Interviewer: The target is a phosphopantetheine-binding protein from Streptosporangiaceae.

Its sequence is: MTDSGGIVVEPWDDSFETVLRPHLMLLEPGMPIAADLDLREAGLDSLTLIEVLIAIETTYEIEFPDALLTGETFRTPGTLWTAISTIRDVPTGQAAS

The starting antibody Fv, numbered sequentially along each chain, is: VH: EVQLLESGPGLVKPSQTLSLTCTVSGGSISDSNSVWSWIRQHPGKGLEWIGYITGEGITSYNPSLKSRVAMSVDTSKNQFSLTLSSVTAADTAVYYCARINRDLLALDIWGQGTLVTVSS VL: DIQMTQSPSSLSASVGDRVTIACRASQSVDDDLNWYQQKPGKAPKLLIYAASNLHSGVPSRFSGSGSGTDFTLTISSVRPEDFATYFCQQLYELPVTFGQGTKVDIK

This is the structural model for those sequences.
Amino acid sequence: MTDSGGIVVEPWDDSFETVLRPHLMLLEPGMPIAADLDLREAGLDSLTLIEVLIAIETTYEIEFPDALLTGETFRTPGTLWTAISTIRDVPTGQAAS
Amino acid sequence: EVQLLESGPGLVKPSQTLSLTCTVSGGSISDSNSVWSWIRQHPGKGLEWIGYITGEGITSYNPSLKSRVAMSVDTSKNQFSLTLSSVTAADTAVYYCARINRDLLALDIWGQGTLVTVSS
Amino acid sequence: DIQMTQSPSSLSASVGDRVTIACRASQSVDDDLNWYQQKPGKAPKLLIYAASNLHSGVPSRFSGSGSGTDFTLTISSVRPEDFATYFCQQLYELPVTFGQGTKVDIK
Repeated sequence: MTDSGGIVVEPWDDSFETVLRPHLMLLEPGMPIAADLDLREAGLDSLTLIEVLIAIETTYEIEFPDALLTGETFRTPGTLWTAISTIRDVPTGQAAS
Repeated sequence: EVQLLESGPGLVKPSQTLSLTCTVSGGSISDSNSVWSWIRQHPGKGLEWIGYITGEGITSYNPSLKSRVAMSVDTSKNQFSLTLSSVTAADTAVYYCARINRDLLALDIWGQGTLVTVSS
Repeated sequence: DIQMTQSPSSLSASVGDRVTIACRASQSVDDDLNWYQQKPGKAPKLLIYAASNLHSGVPSRFSGSGSGTDFTLTISSVRPEDFATYFCQQLYELPVTFGQGTKVDIK
């Protein structure tokens, strides 16, 4: 009972980790992506941040508002998932209808 | 040895579009370790980053210029390009293309620069 | 945007002097801080990356130090070819930003 998961259930699905893991080159392969992992220490730099953003927007069919494109949003997997969840909870507009 | 060379008109009239091309030689524009960037330097002033483009076409632009800037890549010609619309005299500068090296997170290769003057 | 402030804006030095240039970021950039040399009429040239790593082909008299917000470029014994303008630059956060430059002149 010493891993990041103690009895903690991560709030995200496997798609989230599939998007993130390729960009965390300093994280040892196979290690869990903990909700409090410092993403920059794990290898997420400002260039790869743009690539992760595009992948997330594609995977979850969302658009990040400019207000959430901040260092705090991308600080940890937990803060990033919170931002994704917040955006997904906002009803999509009916502009196309 | 990778080399970069800017090309394009040196004189552009106000309200027109500035267009520049950077030719990459000695390496591939599609190299995954390279990110292609434009930087400008106003006379007697510092350096201003304009934006970047990857070989796959992923872009990021300086917010100060975002509404007027577009970049593109042409892999068949090993070139990337900059357009800046609605230019004014404030856009007069030496324009550099440069490579961001992902391993260094630094601009390790620069073109020689080309002066673009915006004048009526 | 992260503001990069260099000091001094200019300085005069004699050949053989130790030259020190400071760069301060408006917020932490960890060690994602680079230094460039620019001679009149030429493009900038990378000297130091990641605060302290000497780029290939750069003489060992150049060194960089610091982390977070305060950084220093040092030329241990300046040579005639070192009279140039020096810029710091961060890539911690987009947009990329540069210091305003420090001109190093012969005394």

Designer: All structures and effects here come from a prediction model, so real binding may differ.

Interviewer: The first step is VH R102V/L105K, in CDR-H3. Arg102 forms a salt bridge with the target's Glu51, and Leu105 rests against its Asp45 and Leu47. What happens?

Designer: Predicted binding is much weaker, and the complex cannot be placed reliably. Valine cannot pair with Glu51, and lysine brings a charge beside hydrophobic Leu47. Either could be responsible.

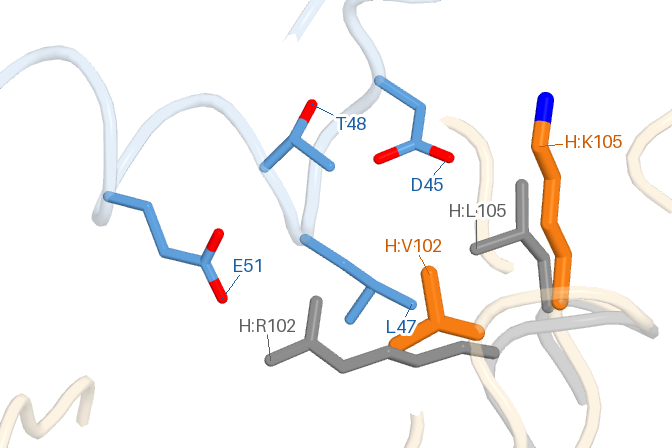
VH R102V/L105K near target Asp45, Leu47 and Glu51, with old side chains gray, new ones orange and target residues blue. Only one of the repeated predictions is pictured each time, with dashes for its possible hydrogen bonds; only those that persist from model to model count as bonds in the text.

Interviewer: What about VH R102K with VL L91Y? Besides the Glu51 bridge, this involves Leu91 in CDR-L3, whose backbone hydrogen-bonds to target Ser46.

Designer: Predicted affinity decreases sharply, with no dependable binding mode. Lysine keeps the charge but lacks arginine's reach, while the larger tyrosine may disturb that backbone bond.

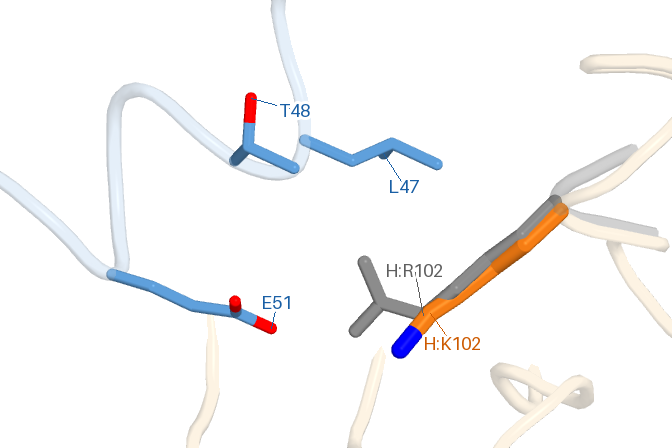
VH R102K overlaid on the earlier pose, beside target Leu47, Thr48 and Glu51.

Interviewer: Next is VH D31I with VL Y92D. Asp31 in CDR-H1 has no lasting target contact. Tyr92 lies against target Arg40 and hydrogen-bonds to it through the backbone.

Designer: The pair is computed to be very unfavorable, and the pose is uncertain. Aspartate complements arginine in charge, but perhaps cannot replace a ring's broad surface. D31I may also contribute.

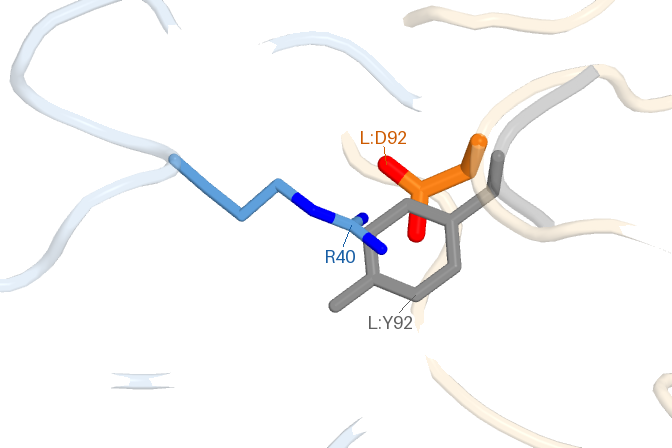
VL Y92D beside target Arg40.

Interviewer: And VH Y52V with VL Y92E/L94K? Tyr52 in CDR-H2 contacts target Leu47, Tyr92 meets Arg40, and Leu94 sits against Ile50.

Designer: These are expected to reduce affinity greatly, and no clear arrangement emerges. Two rings disappear and a charge arrives beside nonpolar Ile50, so lost hydrophobic packing is a plausible cause.

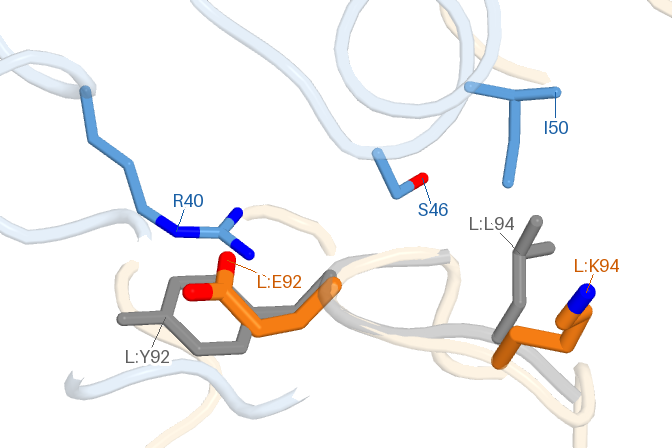
VL Y92E/L94K overlaid on the earlier pose, with target Arg40, Ser46 and Ile50.

Interviewer: Then comes VH G57R/L105F. Gly57 in CDR-H2 makes no consistent contact, while Leu105 touches target Asp45 and Leu47.

Designer: Predicted binding is stronger, and this becomes the working design. Phe105 meets the same residues, probably covering them more fully with its ring. Arg57 finds no stable partner, though an indirect contribution remains possible.

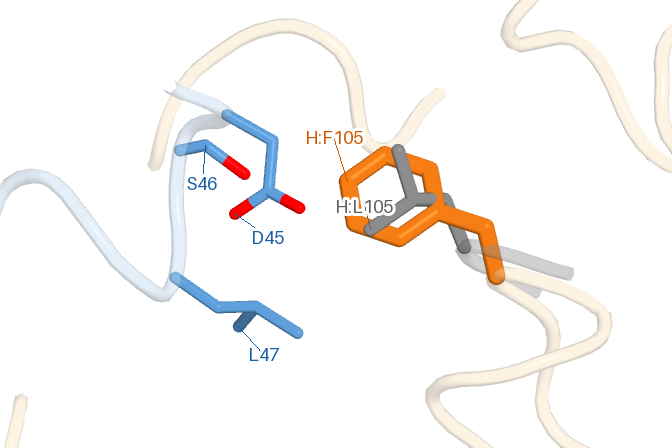
VH L105F with target Asp45, Ser46 and Leu47.

Interviewer: How does VL Y92W/L94M fare, at the positions facing target Arg40 and Ile50?

Designer: Predicted affinity is essentially unchanged, so the working design stays. Trp92 preserves both the packing and the backbone bond with Arg40. Met94 contacts Leu47 in place of Ile50, and VH Ile100 also settles against Leu47. Keeping aromatic and hydrophobic character seems to be tolerated.

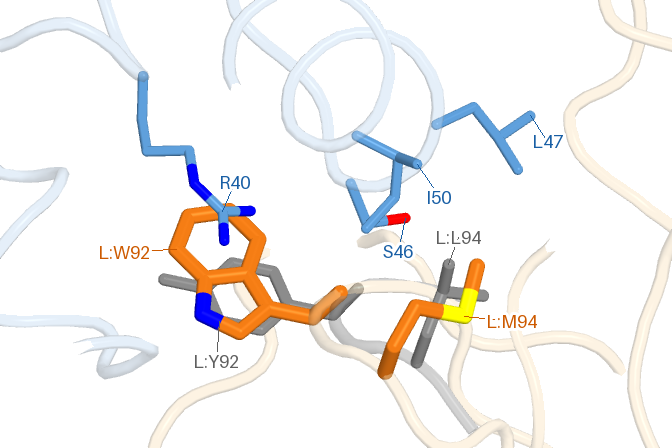
VL Y92W/L94M among target Arg40, Ser46, Leu47 and Ile50.

Interviewer: Take VH I100S/R102Y with VL Y92R. Ile100 in CDR-H3 grazes target Leu47, Arg102 pairs with Glu51, and Tyr92 lies along Arg40.

Designer: Predicted binding is far weaker, without a trustworthy pose. Tyrosine cannot form the salt bridge, serine offers little hydrophobic surface, and the new VL arginine may repel target Arg40.

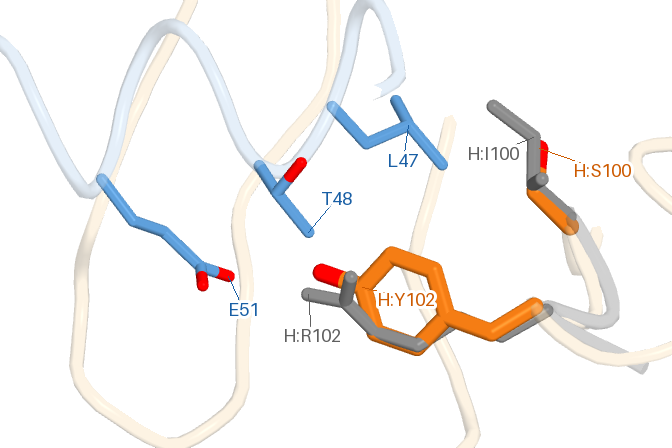
VH I100S/R102Y overlaid on the earlier pose, near target Leu47, Thr48 and Glu51.

Interviewer: What of VH R102K with VL L94I, replacing the partners of target Glu51 and Ile50?

Designer: There is a large decrease in predicted affinity. Lys102 still bridges to Glu51, so that charge pair is not enough. Ile94 leaves Ile50 and only skims Ser46. Isoleucine's branching near the backbone may fit poorly, or arginine's flat guanidinium group may matter.

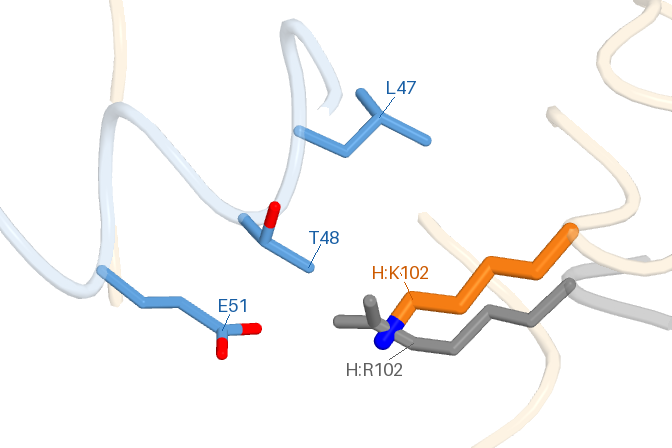
VH R102K with target Leu47, Thr48 and Glu51.

Interviewer: Suppose the change is VH I100L/R102K, covering the light touch on target Leu47 and the Glu51 bridge.

Designer: That is computed to be unfavorable. Leu100 remains marginal against Leu47, and Lys102 only brushes Leu47 and Glu51. VH Ser60 gains contact with Ile50, and VH framework Lys66 pairs with target Asp66, but these apparently do not make up for the lost bridge.

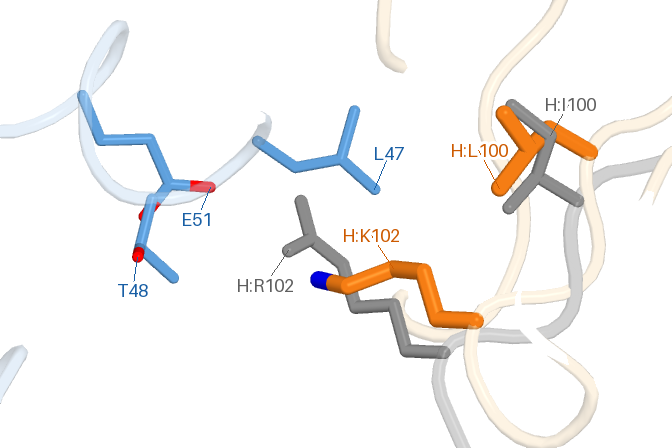
VH I100L/R102K near target Leu47, Thr48 and Glu51.

Interviewer: Now VH T59V/S60P in CDR-H2, where both residues lightly touch target Ile50.

Designer: It is expected to reduce affinity substantially. Neither replacement holds a target contact, and the pose shifts, with VH Ile100 and Arg102 now against Leu47. Proline restricts the backbone and valine removes a hydroxyl, so the local structure may be altered.

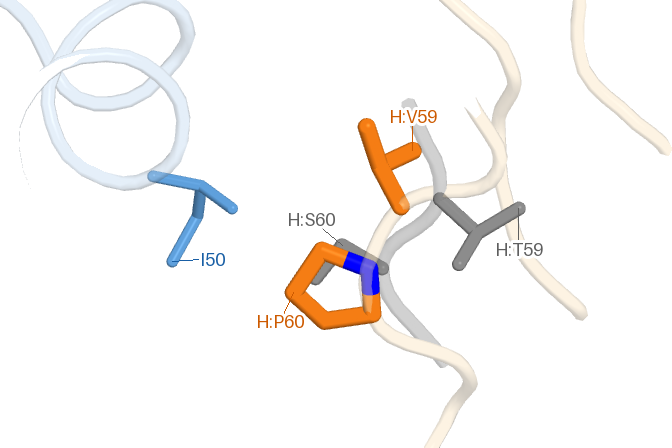
VH T59V/S60P beside target Ile50.

Interviewer: How about VH Y52R/F105I with VL Y92W? Tyr52 contacts target Leu47, Phe105 covers Asp45 and Leu47, and Tyr92 meets Arg40.

Designer: Predicted binding is much weaker, and the placement is unreliable. Trp92 is tolerated in an earlier combination, so I suspect the VH changes, which put a charge and a smaller side chain beside Leu47.

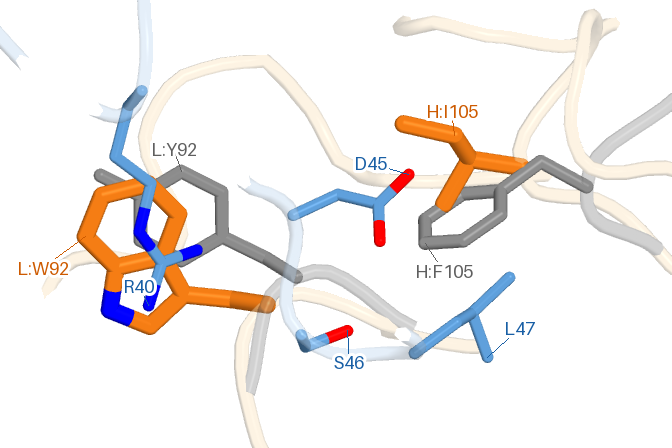
VH F105I and VL Y92W with target Arg40, Asp45, Ser46 and Leu47.

Interviewer: Next, VH S34A/Y52V/T54I. Tyr52 rests on target Leu47, while Ser34 in CDR-H1 and Thr54 in CDR-H2 have no persistent contacts.

Designer: Predicted affinity increases, making this the working design. Ile54 nestles against target Leu47, Ile50 and Glu51. Val52 just grazes Ile50, and Ala34 stays out of contact. VH Val35 now reaches Leu47, while VH Ile58 and Ser60 reach Ile50. Removing the tyrosine may let this hydrophobic surface fit closer to the target helix.

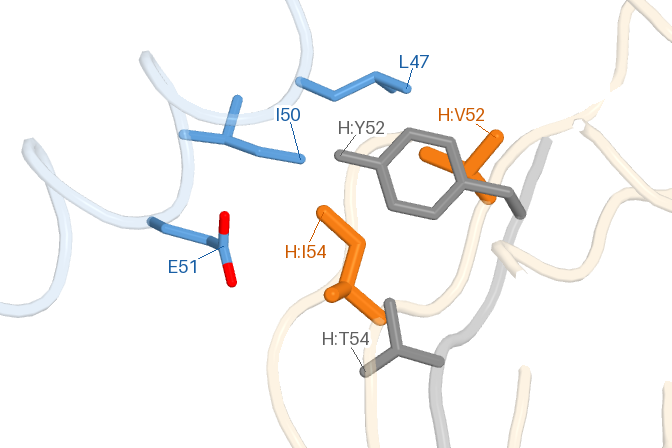
VH Y52V/T54I with target Leu47, Ile50 and Glu51.

Interviewer: What follows from VH I54T/F105L with VL E93F? Ile54 contacts target Leu47, Ile50 and Glu51, Phe105 covers Asp45 and Leu47, and Glu93 skims Ser46.

Designer: Predicted binding is weaker. Thr54 loses those contacts, and VH Val35 parts from Leu47. Leu105 keeps the same partners, and Phe93 reaches target Thr70 and Gly71. That new patch probably cannot offset the thinner packing around Leu47.

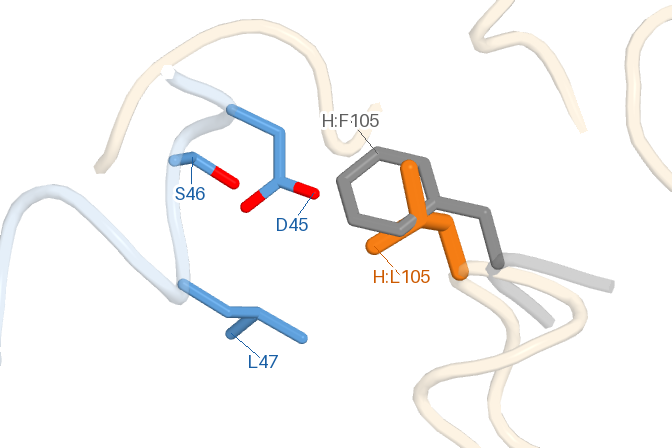
VH F105L beside target Asp45, Ser46 and Leu47.

Interviewer: Consider VH F105D with VL L91T/Y92G. Phe105 covers target Asp45 and Leu47, while Leu91 and Tyr92 make backbone bonds to Ser46 and Arg40.

Designer: The combination is computed to be strongly unfavorable, with no settled pose. Asp105 may repel Asp45, and glycine removes the ring while possibly loosening the loop that supplies those bonds.

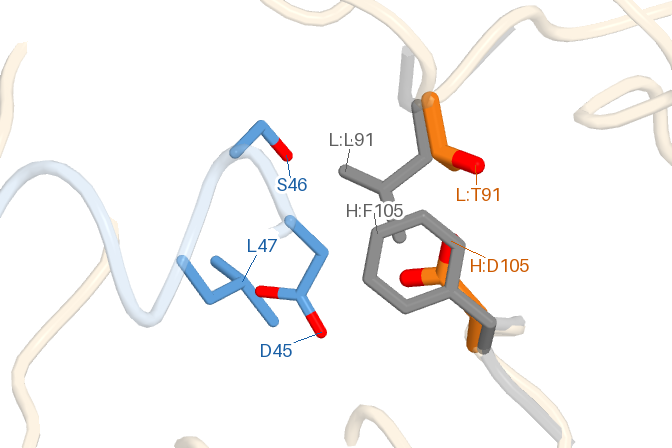
VH F105D and VL L91T overlaid on the earlier pose, with target Asp45, Ser46 and Leu47.

Interviewer: And VH I54G/R102H/F105A? Together these positions cover target Asp45, Leu47 and Ile50 and bridge to Glu51.

Designer: Predicted affinity decreases steeply, and the model finds no convincing complex. Glycine and alanine strip away hydrophobic surface, and histidine is shorter than arginine and mostly neutral. Their separate effects cannot be distinguished.

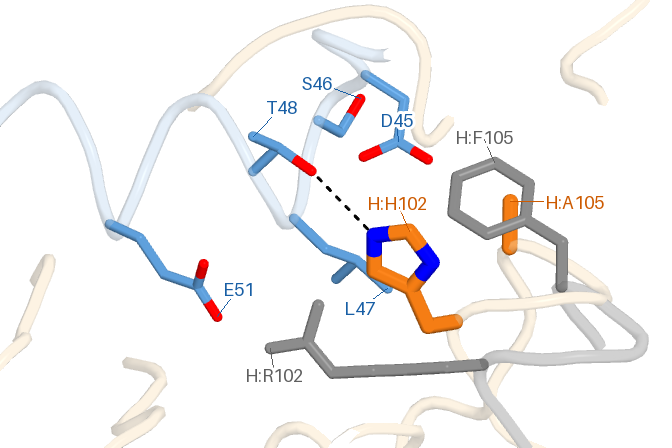
VH I54G/R102H/F105A is shown at positions 102 and 105, near target Asp45, Leu47 and Glu51.

Interviewer: What about VH V52Y/I54T/F105L? Val52 grazes target Ile50, Ile54 contacts Leu47, Ile50 and Glu51, and Phe105 covers Asp45 and Leu47.

Designer: These reversions are expected to reduce affinity markedly. Tyr52 regains Leu47, Leu105 keeps its partners, and VL Leu94 picks up Ser46. However, Thr54 disengages, VH Val35 loses Leu47, and VH Ile58 and Ser60 lose Ile50. The earlier I54T/F105L variant keeps those Ile50 contacts, suggesting that tyrosine obstructs the closer fit, although that variant also carries VL E93F.

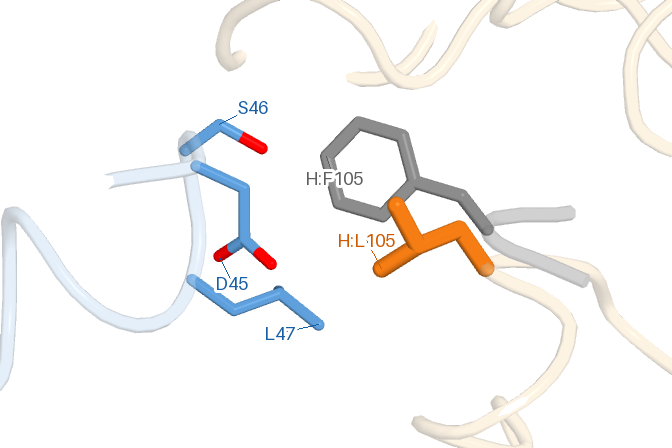
VH F105L against target Asp45, Ser46 and Leu47.

Interviewer: Then VH V35A/I58A with VL L94M. Val35 touches target Leu47, Ile58 contacts Ile50, Glu51 and Ile54, and Leu94 meets Ile50.

Designer: Predicted binding is stronger, and this becomes the working design. Ala35 loses its contact, Ala58 retains only Glu51, and Met94 stays against Ile50. VH Arg102 gains packing with Leu47. Smaller side chains might relieve crowding, but the contacts do not clearly explain the gain.

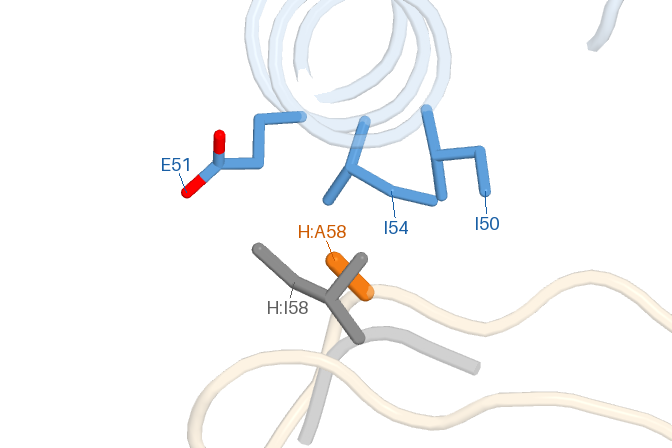
VH I58A with target Ile50, Glu51 and Ile54.

Interviewer: Which design comes out best overall?

Designer: This last one, with far stronger predicted binding than the start and a confidently modelled interface. It carries VH S34A/V35A/Y52V/T54I/G57R/I58A/L105F and VL L94M.

Its sequence is: VH: EVQLLESGPGLVKPSQTLSLTCTVSGGSISDSNAAWSWIRQHPGKGLEWIGVIIGERATSYNPSLKSRVAMSVDTSKNQFSLTLSSVTAADTAVYYCARINRDLFALDIWGQGTLVTVSS VL: DIQMTQSPSSLSASVGDRVTIACRASQSVDDDLNWYQQKPGKAPKLLIYAASNLHSGVPSRFSGSGSGTDFTLTISSVRPEDFATYFCQQLYEMPVTFGQGTKVDIK

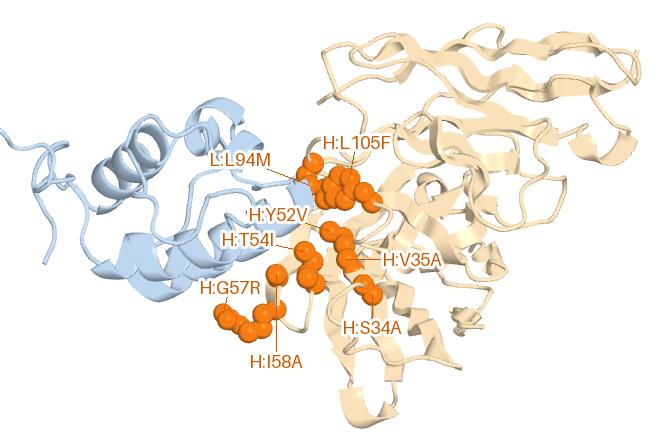
The final complex, with the target pale blue, the binder pale orange and side chains that differ from the start as orange spheres.

Interviewer: So what does this target want from a binder?

Designer: The predictions favor hydrophobic coverage of target Leu47 and Ile50. VH Ile54 reaches both, VH Ile100 and aromatic Phe105 meet Leu47, and VH Ser60 and VL Met94 meet Ile50. Smaller residues at VH 35, 52 and 58 accompany the improved fit, though no change is assessed alone.

Around that core, they favor VH Arg102 pairing with target Glu51, and VH Lys66 adds a bridge to target Asp66. VL Leu91 supplies a backbone bond to Ser46, and an aromatic residue at VL 92 lies against Arg40 and hydrogen-bonds to it.

The predictions argue against combinations that replace VH Arg102, even with lysine, shrink or charge VH 105, remove the ring at VL 92, or put proline at VH 60. They favor a close hydrophobic fit over simply adding charge or bulk.